Reading a Minibinder Interface on Anaerobic Ribonucleoside-Triphosphate Reductase-Activating Protein

The target is anaerobic ribonucleoside-triphosphate reductase-activating protein, from the Terrabacteria group.

Target sequence: MNYATIKYCDVANGTGVRTVLFVSGCRLHCPFCFNEAAWNFHAGTPFTKDVEDTIIESLKPVYIDGLSVLGGEPTEPENQEGLVDFMERVHNLFPQKSIWMYTGHTWDQLMPGGCQYTPFTMRILKTLDVLVDGPFIQAQKDITLRFRGSANQRLIDVPQSLAQNRVILWHDDPLFDSHTWD
Starting binder: SYKEVFGSKDQYEAAARVVRALLGEEGVNDLSEEDLQELAIILVQVQSPEEAVERALEYLERRYN

The structures and outcomes below are all computed by a structural model; they are plausible, but none has been measured.

1. What happens when the starting binder takes lysine in place of Asp10 and threonine in place of Val18, both on helix 2? Prediction: the variant is a better predicted binder, and both mutations are carried forward. Asp10 had a salt bridge with the target's Arg146; Lys10 packs against the target's Phe176 instead. Thr18 keeps Val18's contacts with the target's Val17 and Tyr63. The unchanged Gln11 gains side-chain hydrogen bonds to the backbone of the target's Gly14 and Gly16, which may offset the lost salt bridge.

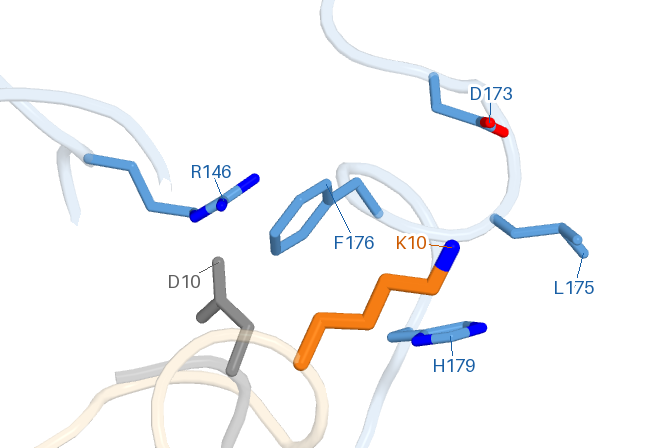
Lysine in place of Asp10, near the target's Arg146 and Phe176; old side chain gray, new one orange, target residues blue. The close-ups each come from a single predicted structure, whose polar contacts are dashed; the text counts only contacts that most of the models share.

2. How does the best design so far respond to leucine in place of Phe6 (helix 1), leucine in place of Lys9 and tryptophan in place of Tyr12 (helix 2), and methionine in place of Leu43 (helix 3)? Prediction: strongly deleterious, so none is kept. Phe6 touched the target's Val11 and Trp181, Lys9 and Tyr12 also lay on Trp181, and Leu43 met the target's Cys9. The model no longer places this variant reliably. Losing the aromatic ring at position 6 may contribute, but the four mutations cannot be separated.

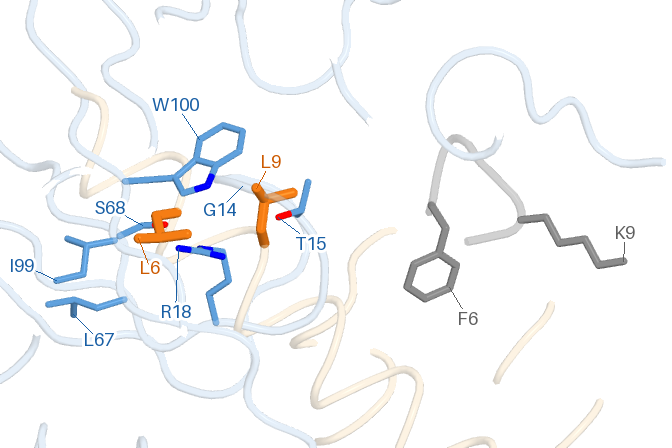
Leucine in place of Phe6 and Lys9, laid onto the earlier design's pose, with the target's Gly14, Thr15 and Trp100 among the residues drawn.

3. Can the binder accept tyrosine in place of Phe6, valine in place of Gly7 in the following loop, and glycine in place of Ala14 on helix 2? Prediction: computed binding goes down sharply, and the best design so far stands. Phe6 packed on the target's Val11 and Trp181, Gly7 lay near Trp181, and Ala14 rested on the target's Gly16. The variant has no dependable pose. Tyrosine keeps the ring but adds a polar hydroxyl, a possible cost beside Val11.

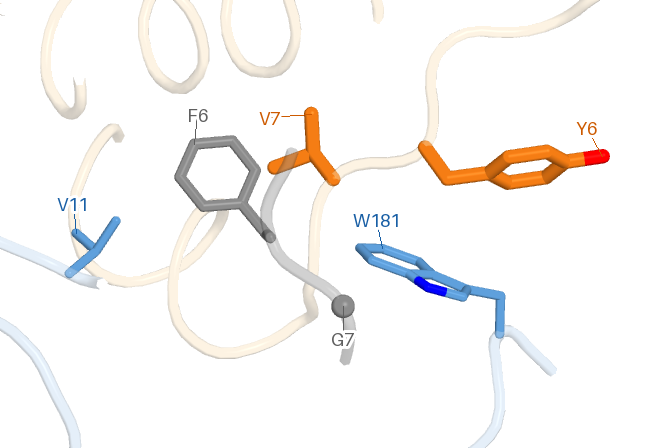
Tyrosine in place of Phe6 and valine in place of Gly7, laid onto the earlier design's pose, with the target's Val11 and Trp181.

4. What if isoleucine replaces both Phe6 and Thr18? Prediction: this variant underperforms in silico by a wide margin and is set aside. Phe6 served the target's Val11 and Trp181, while Thr18 sat against the target's Val17 and Tyr63; neither replacement has a trustworthy placement. Isoleucine is apolar but not aromatic, which may make it a poor substitute at position 6. The share owed to position 18 is unknown.

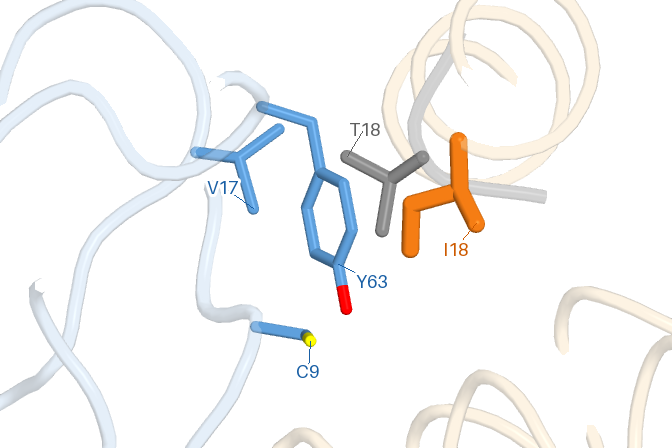
Isoleucine in place of Thr18, with the target's Cys9, Val17 and Tyr63.

5. Does arginine in place of Lys3 (helix 1), together with methionine in place of Gln47 (a loop), change the outcome? Prediction: beneficial, and both mutations join the best design so far. Arg3 keeps the positive charge and the packing on the target's Trp181. Gln47 was only close to the target's Ile6 and Tyr8; Met47 packs on the target's Lys7 and shares a backbone-to-backbone hydrogen bond with Tyr8. Methionine's less polar side chain may suit this contact better.

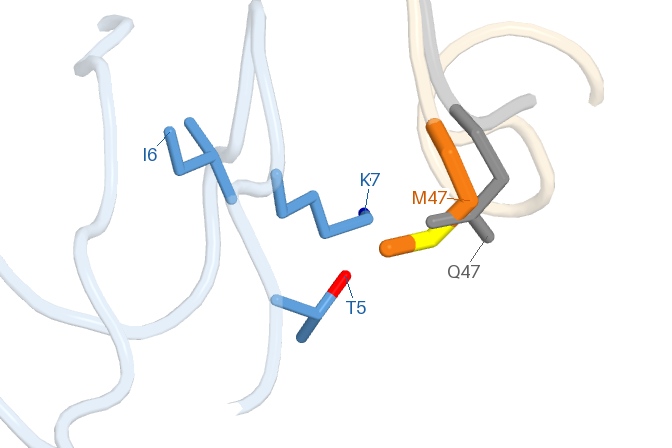
Methionine in place of Gln47, with the target's Thr5, Ile6 and Lys7.

6. Where does the design go with tyrosine in place of Arg3, serine in place of Ala14, valine in place of Thr18, and aspartate in place of Val44 on helix 3? Prediction: a far poorer predicted binder, and all four are dropped. Arg3 packed on the target's Trp181, Ala14 on Gly16, and Thr18 on Val17 and Tyr63, while Val44's backbone hydrogen-bonded to the target's Lys7. No reliable pose remains. Aspartate puts a charge where an apolar side chain sat, one possible cause among four.

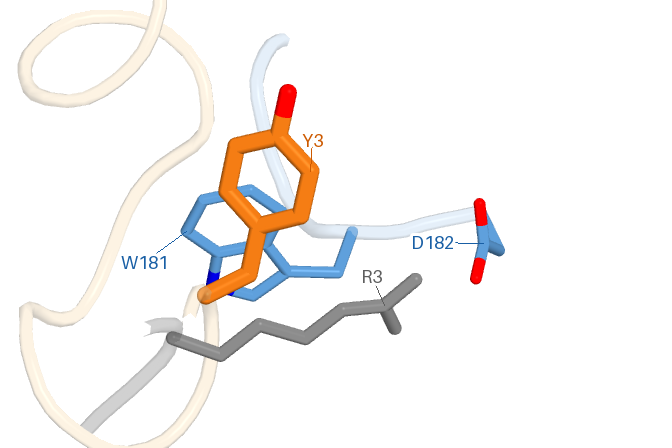
Tyrosine in place of Arg3, laid onto the earlier design's pose, with the target's Trp181 and Asp182.

7. Consider glutamate in place of Ala21 (helix 2), serine in place of Val44, and phenylalanine in place of Ala52 (helix 4): what follows? Prediction: the variant outperforms the best design so far in silico by a large margin and replaces it. Yet the contacts hardly move. Glu21 still packs on the target's Tyr63, Ser44 keeps the backbone hydrogen bond to Lys7, and residue 52 has no steady target contact before or after. The contacts therefore do not explain the size of the gain, or which mutation earns it.

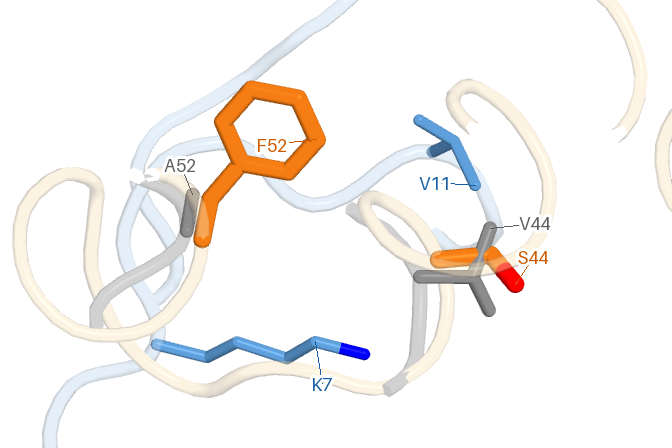
Serine in place of Val44 and phenylalanine in place of Ala52, with the target's Lys7 and Val11.

8. Will helix 2 tolerate glutamate in place of Ala14, proline in place of Ala15, and lysine in place of Arg17? Prediction: strongly deleterious; the best design so far is unchanged. Ala14 packed on the target's Gly16, Ala15 was near Val11 and Val17, and Arg17 was near Val62 and Tyr63. The model loses a dependable pose. Glutamate is larger than alanine and charged, so it may not fit against Gly16, though the other two mutations could matter as much.

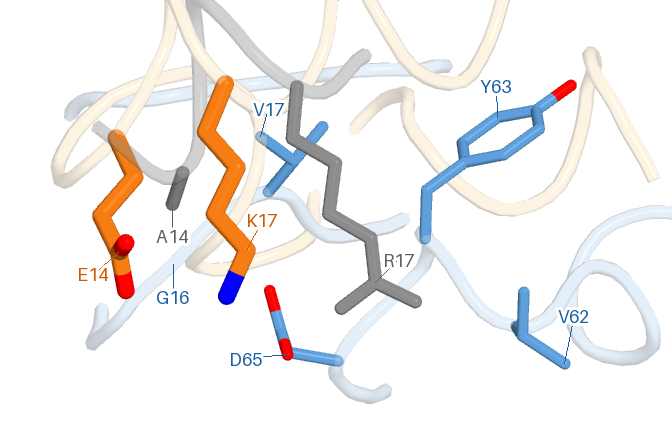
Glutamate in place of Ala14 and lysine in place of Arg17, laid onto the earlier design's pose, with the target's Gly16, Tyr63 and Asp65.

9. How much depends on valine in place of Thr18, proline in place of Ser32 (a loop), and glutamine in place of Met47? Prediction: computed binding goes down by a large amount, and the mutations are not kept. Val18 still packs on the target's Val17 and Tyr63, Gln47 keeps Met47's contacts with Lys7 and Tyr8, and position 32 touches nothing steadily. Pro49 loses its contact with the target's Tyr8, but these small differences do not account for so large a drop.

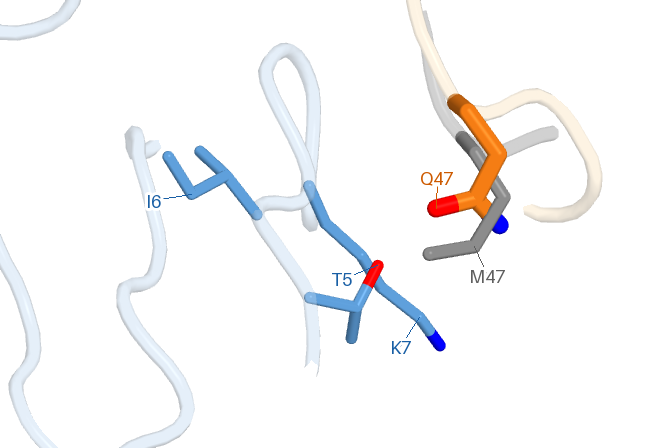
Glutamine in place of Met47, with the target's Thr5, Ile6 and Lys7.

10. What do aspartate in place of Phe6 and glutamine in place of Leu43 do? Prediction: a much poorer predicted binder, so the best design so far remains. Phe6 packed on the target's Val11 and Leu43 on its Cys9; afterwards, no pose can be trusted. Both mutations swap an apolar side chain for a polar or charged one, which probably suits these contacts badly.

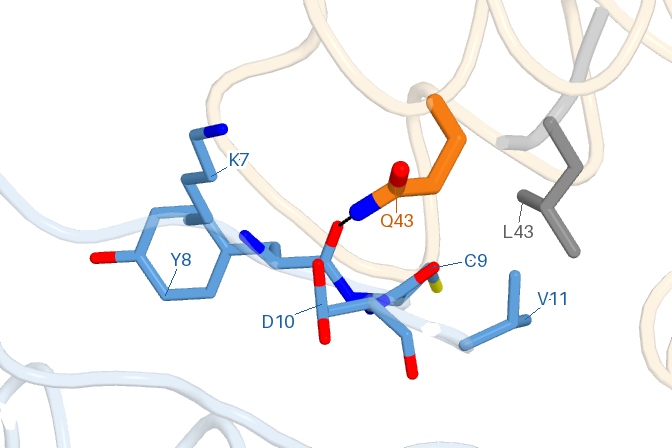
Glutamine in place of Leu43, with the target's Cys9 and Val11 among the residues drawn.

11. Is there room for phenylalanine in place of Leu22 on helix 2, with alanine in place of Ser48 in a loop? Prediction: strongly deleterious, and neither mutation is adopted. Phe22 keeps Leu22's contact with the target's Tyr63 and adds one with Cys9, while residue 48 stays at the margin near Tyr8. An extra contact has not helped. Phenylalanine's greater bulk may cause crowding, but the contacts do not show it.

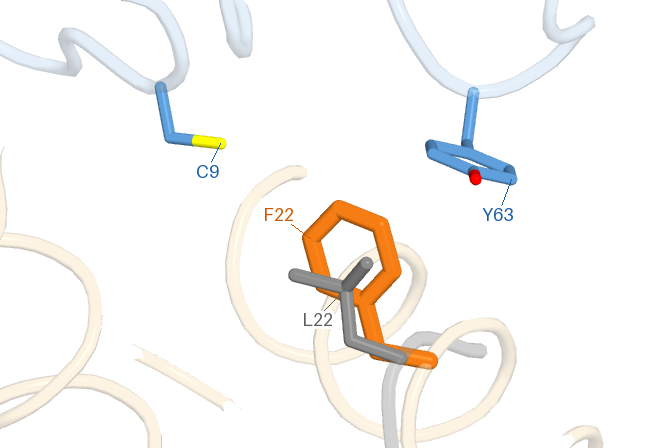
Phenylalanine in place of Leu22, with the target's Cys9 and Tyr63.

12. What comes of four mutations on helix 2: lysine in place of Glu13, alanine in place of Thr18, valine in place of Glu21, and serine in place of Gly24? Prediction: beneficial, and all four are carried forward. Ala18 keeps the target's Tyr63 but gives up Val17; Val21 still packs on Tyr63. Residues 13 and 24 have no steady target contact, and Pro49 loses Tyr8. An uncharged side chain at position 21 may suit Tyr63 better, though the gain belongs to the set.

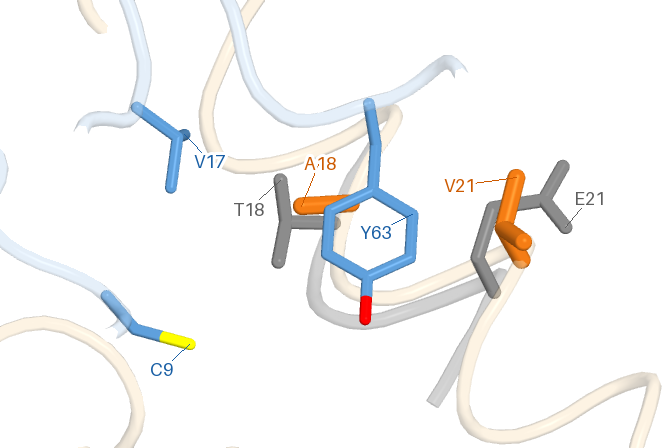
Alanine in place of Thr18 and valine in place of Glu21, with the target's Cys9, Val17 and Tyr63.

13. Suppose tryptophan replaces Phe6, glutamine replaces Gly7, and methionine replaces Ser8 in the same loop. Better or worse? Prediction: this variant underperforms the best design so far, which is retained. The binder shifts. Trp6 trades the target's Val11 for Ile143 and Thr144, Gln7 reaches Arg146 and nearby backbone, and Met8 swaps Ser8's hydrogen bond to Arg146 for packing on Val11 and Trp181. Tyr2 and Arg3 leave Trp181, and Lys10 loses its salt bridge with the target's Asp172. The larger side chains may force this shift.

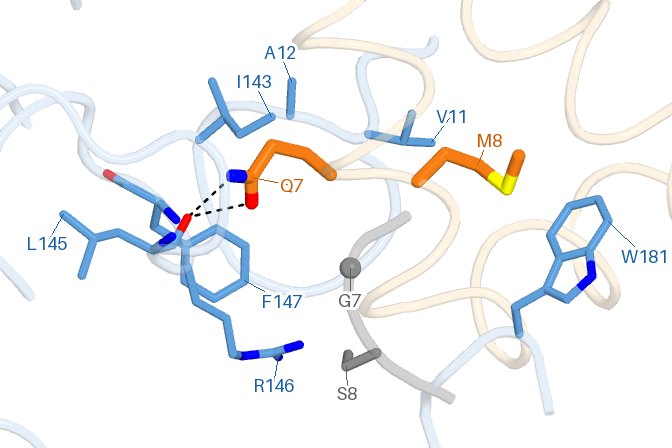
Glutamine in place of Gly7 and methionine in place of Ser8, with the old binder laid onto the new pose and the target's Val11, Arg146 and Trp181 among the residues drawn.

14. And valine in place of Tyr2, isoleucine in place of Ser8, tryptophan in place of Tyr12, and tryptophan in place of Val46 in a loop? Prediction: computed binding falls far, and nothing is carried forward. Val2 loses the target's Trp181, and Ile8 gives up Arg146 for Val11 and Trp181. Trp12 stays on Trp181, while Trp46 gains the target's Lys7 and Asp10. The pose shifts again, and Lys10 loses Asp172. Isoleucine cannot replace serine's side-chain hydrogen bond, a likely part of the cost.

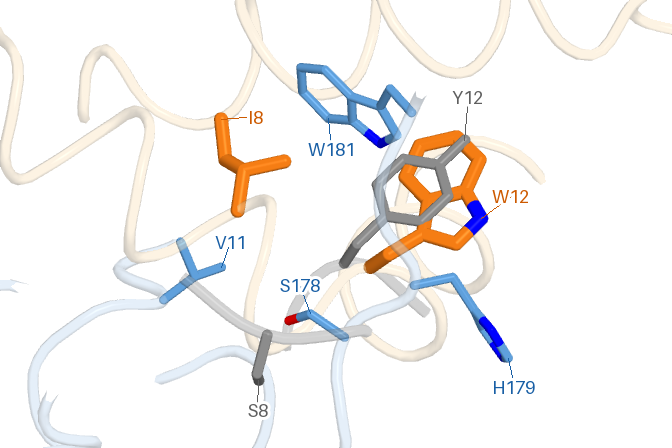
Isoleucine in place of Ser8 and tryptophan in place of Tyr12, with the old binder laid onto the new pose and the target's Val11 and Trp181 among the residues drawn.

15. Next come tyrosine in place of Arg3, glutamate in place of Val21, asparagine in place of Ser44, and glutamine in place of Asn65 at the chain's end. Do they help? Prediction: deleterious, so the best design so far holds. Tyr3 still packs on the target's Trp181 and Glu21 on Tyr63; Asn44 keeps the backbone hydrogen bond to Lys7 and adds Val11. Residue 65 has no steady contact, and Pro49 loses Cys9. Returning a charge to position 21 may hurt, but the mutations are not separated.

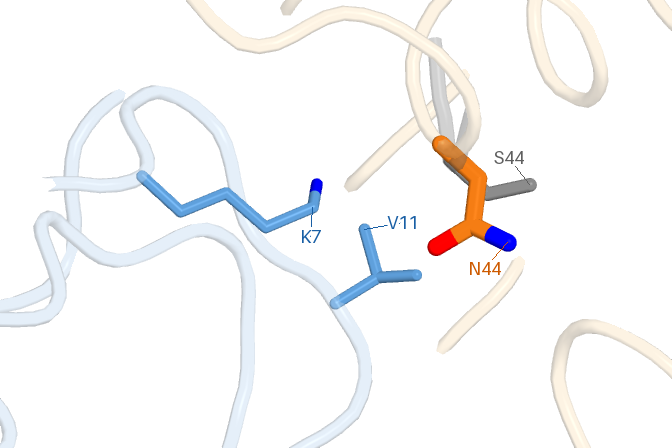
Asparagine in place of Ser44, with the target's Lys7 and Val11.

16. Does proline in place of Ala18, with phenylalanine in place of Leu43, improve the fit? Prediction: a poorer predicted binder, and both are rejected. Pro18 packs on the target's Val17 and Tyr63, and Phe43 reaches Cys9, Val11 and Val17, more than Leu43 did. Elsewhere, Ser8 loses its hydrogen bond to Arg146, Gln11 its contact with Thr15, and Leu22 its contact with Tyr63. The bulk of Phe43 may disturb its surroundings.

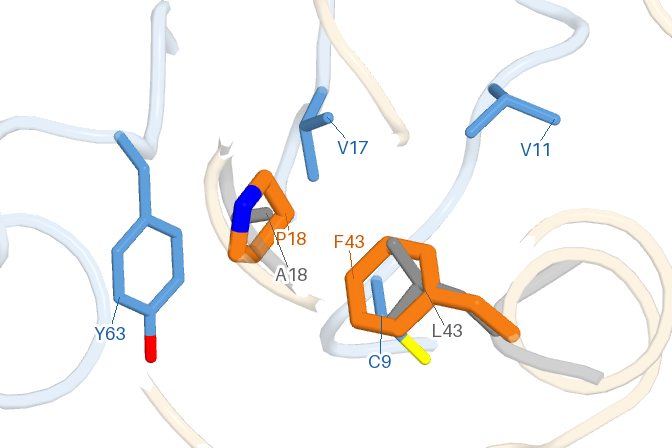
Proline in place of Ala18 and phenylalanine in place of Leu43, with the target's Cys9, Val11, Val17 and Tyr63.

17. What is the effect of isoleucine in place of Arg3, tyrosine in place of Phe6, valine in place of Ala18, and methionine in place of Leu22? Prediction: strongly deleterious, and the best design so far is kept. All four positions hold their earlier target contacts, and Val18 adds Val17. The one listed loss is Ser8's hydrogen bond to the target's Arg146. Isoleucine also removes the positive charge at position 3, but the contacts explain little of so large a drop.

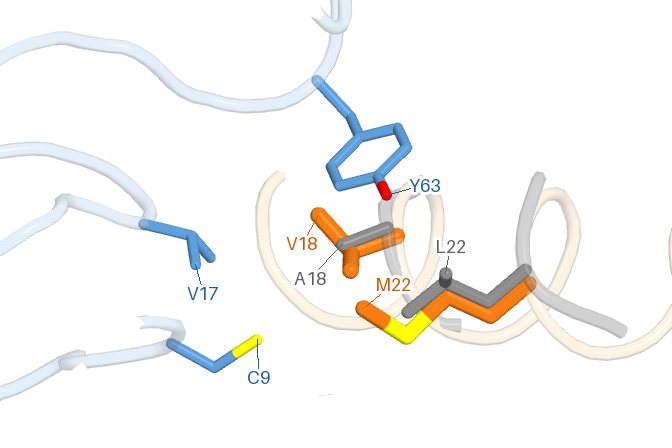
Valine in place of Ala18 and methionine in place of Leu22, with the target's Cys9, Val17 and Tyr63.

The overall best is the design from variant 12, predicted to be far better than the starting binder.

Final binder: SYREVFGSKKQYKAAARAVRVLLSEEGVNDLSEEDLQELAIILSQVMSPEEFVERALEYLERRYN

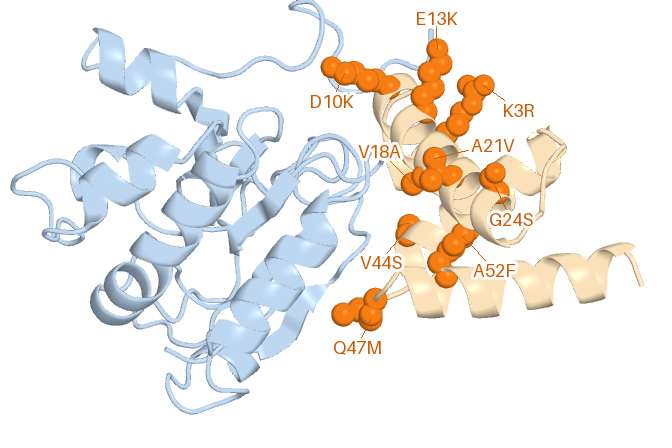
The whole final complex, target pale blue and binder pale orange, with side chains that differ from the start as orange spheres.

What this target wants from a binder

The predictions favor a mostly apolar and aromatic surface with a few well-placed polar groups. The target's Trp181 is met by Tyr2, Arg3, Lys9 and Tyr12. Phe6 covers Val11; all five replacements tried there, whether aliphatic, aromatic or charged, fall in losing variants, always with companions.

Ala14 sits on Gly16, and glycine, serine and glutamate there all accompany losses. Position 18 does best with threonine, then alanine; valine, isoleucine and proline appear only in losing variants. Near Tyr63, Val21 and Leu22 are favored, and Leu43 suits Cys9. Phenylalanine and methionine each fail at both leucine positions, in mixed sets.

Polar groups matter too. Gln11, never varied, hydrogen-bonds to the backbone of Val11, Gly14 and Gly16. Ser8 hydrogen-bonds to Arg146, Lys10 pairs with Asp172, and Arg17 with Asp65. At the target's Lys7, Ser44 supplies a backbone hydrogen bond and Met47 packs.

The predictions advise against a charge at position 6, bulk at position 14 and apolar replacements for Ser8. They also warn against counting contacts: several variants gain or keep them and still lose. Since every mutation was tested in company, these are leanings, not isolated effects.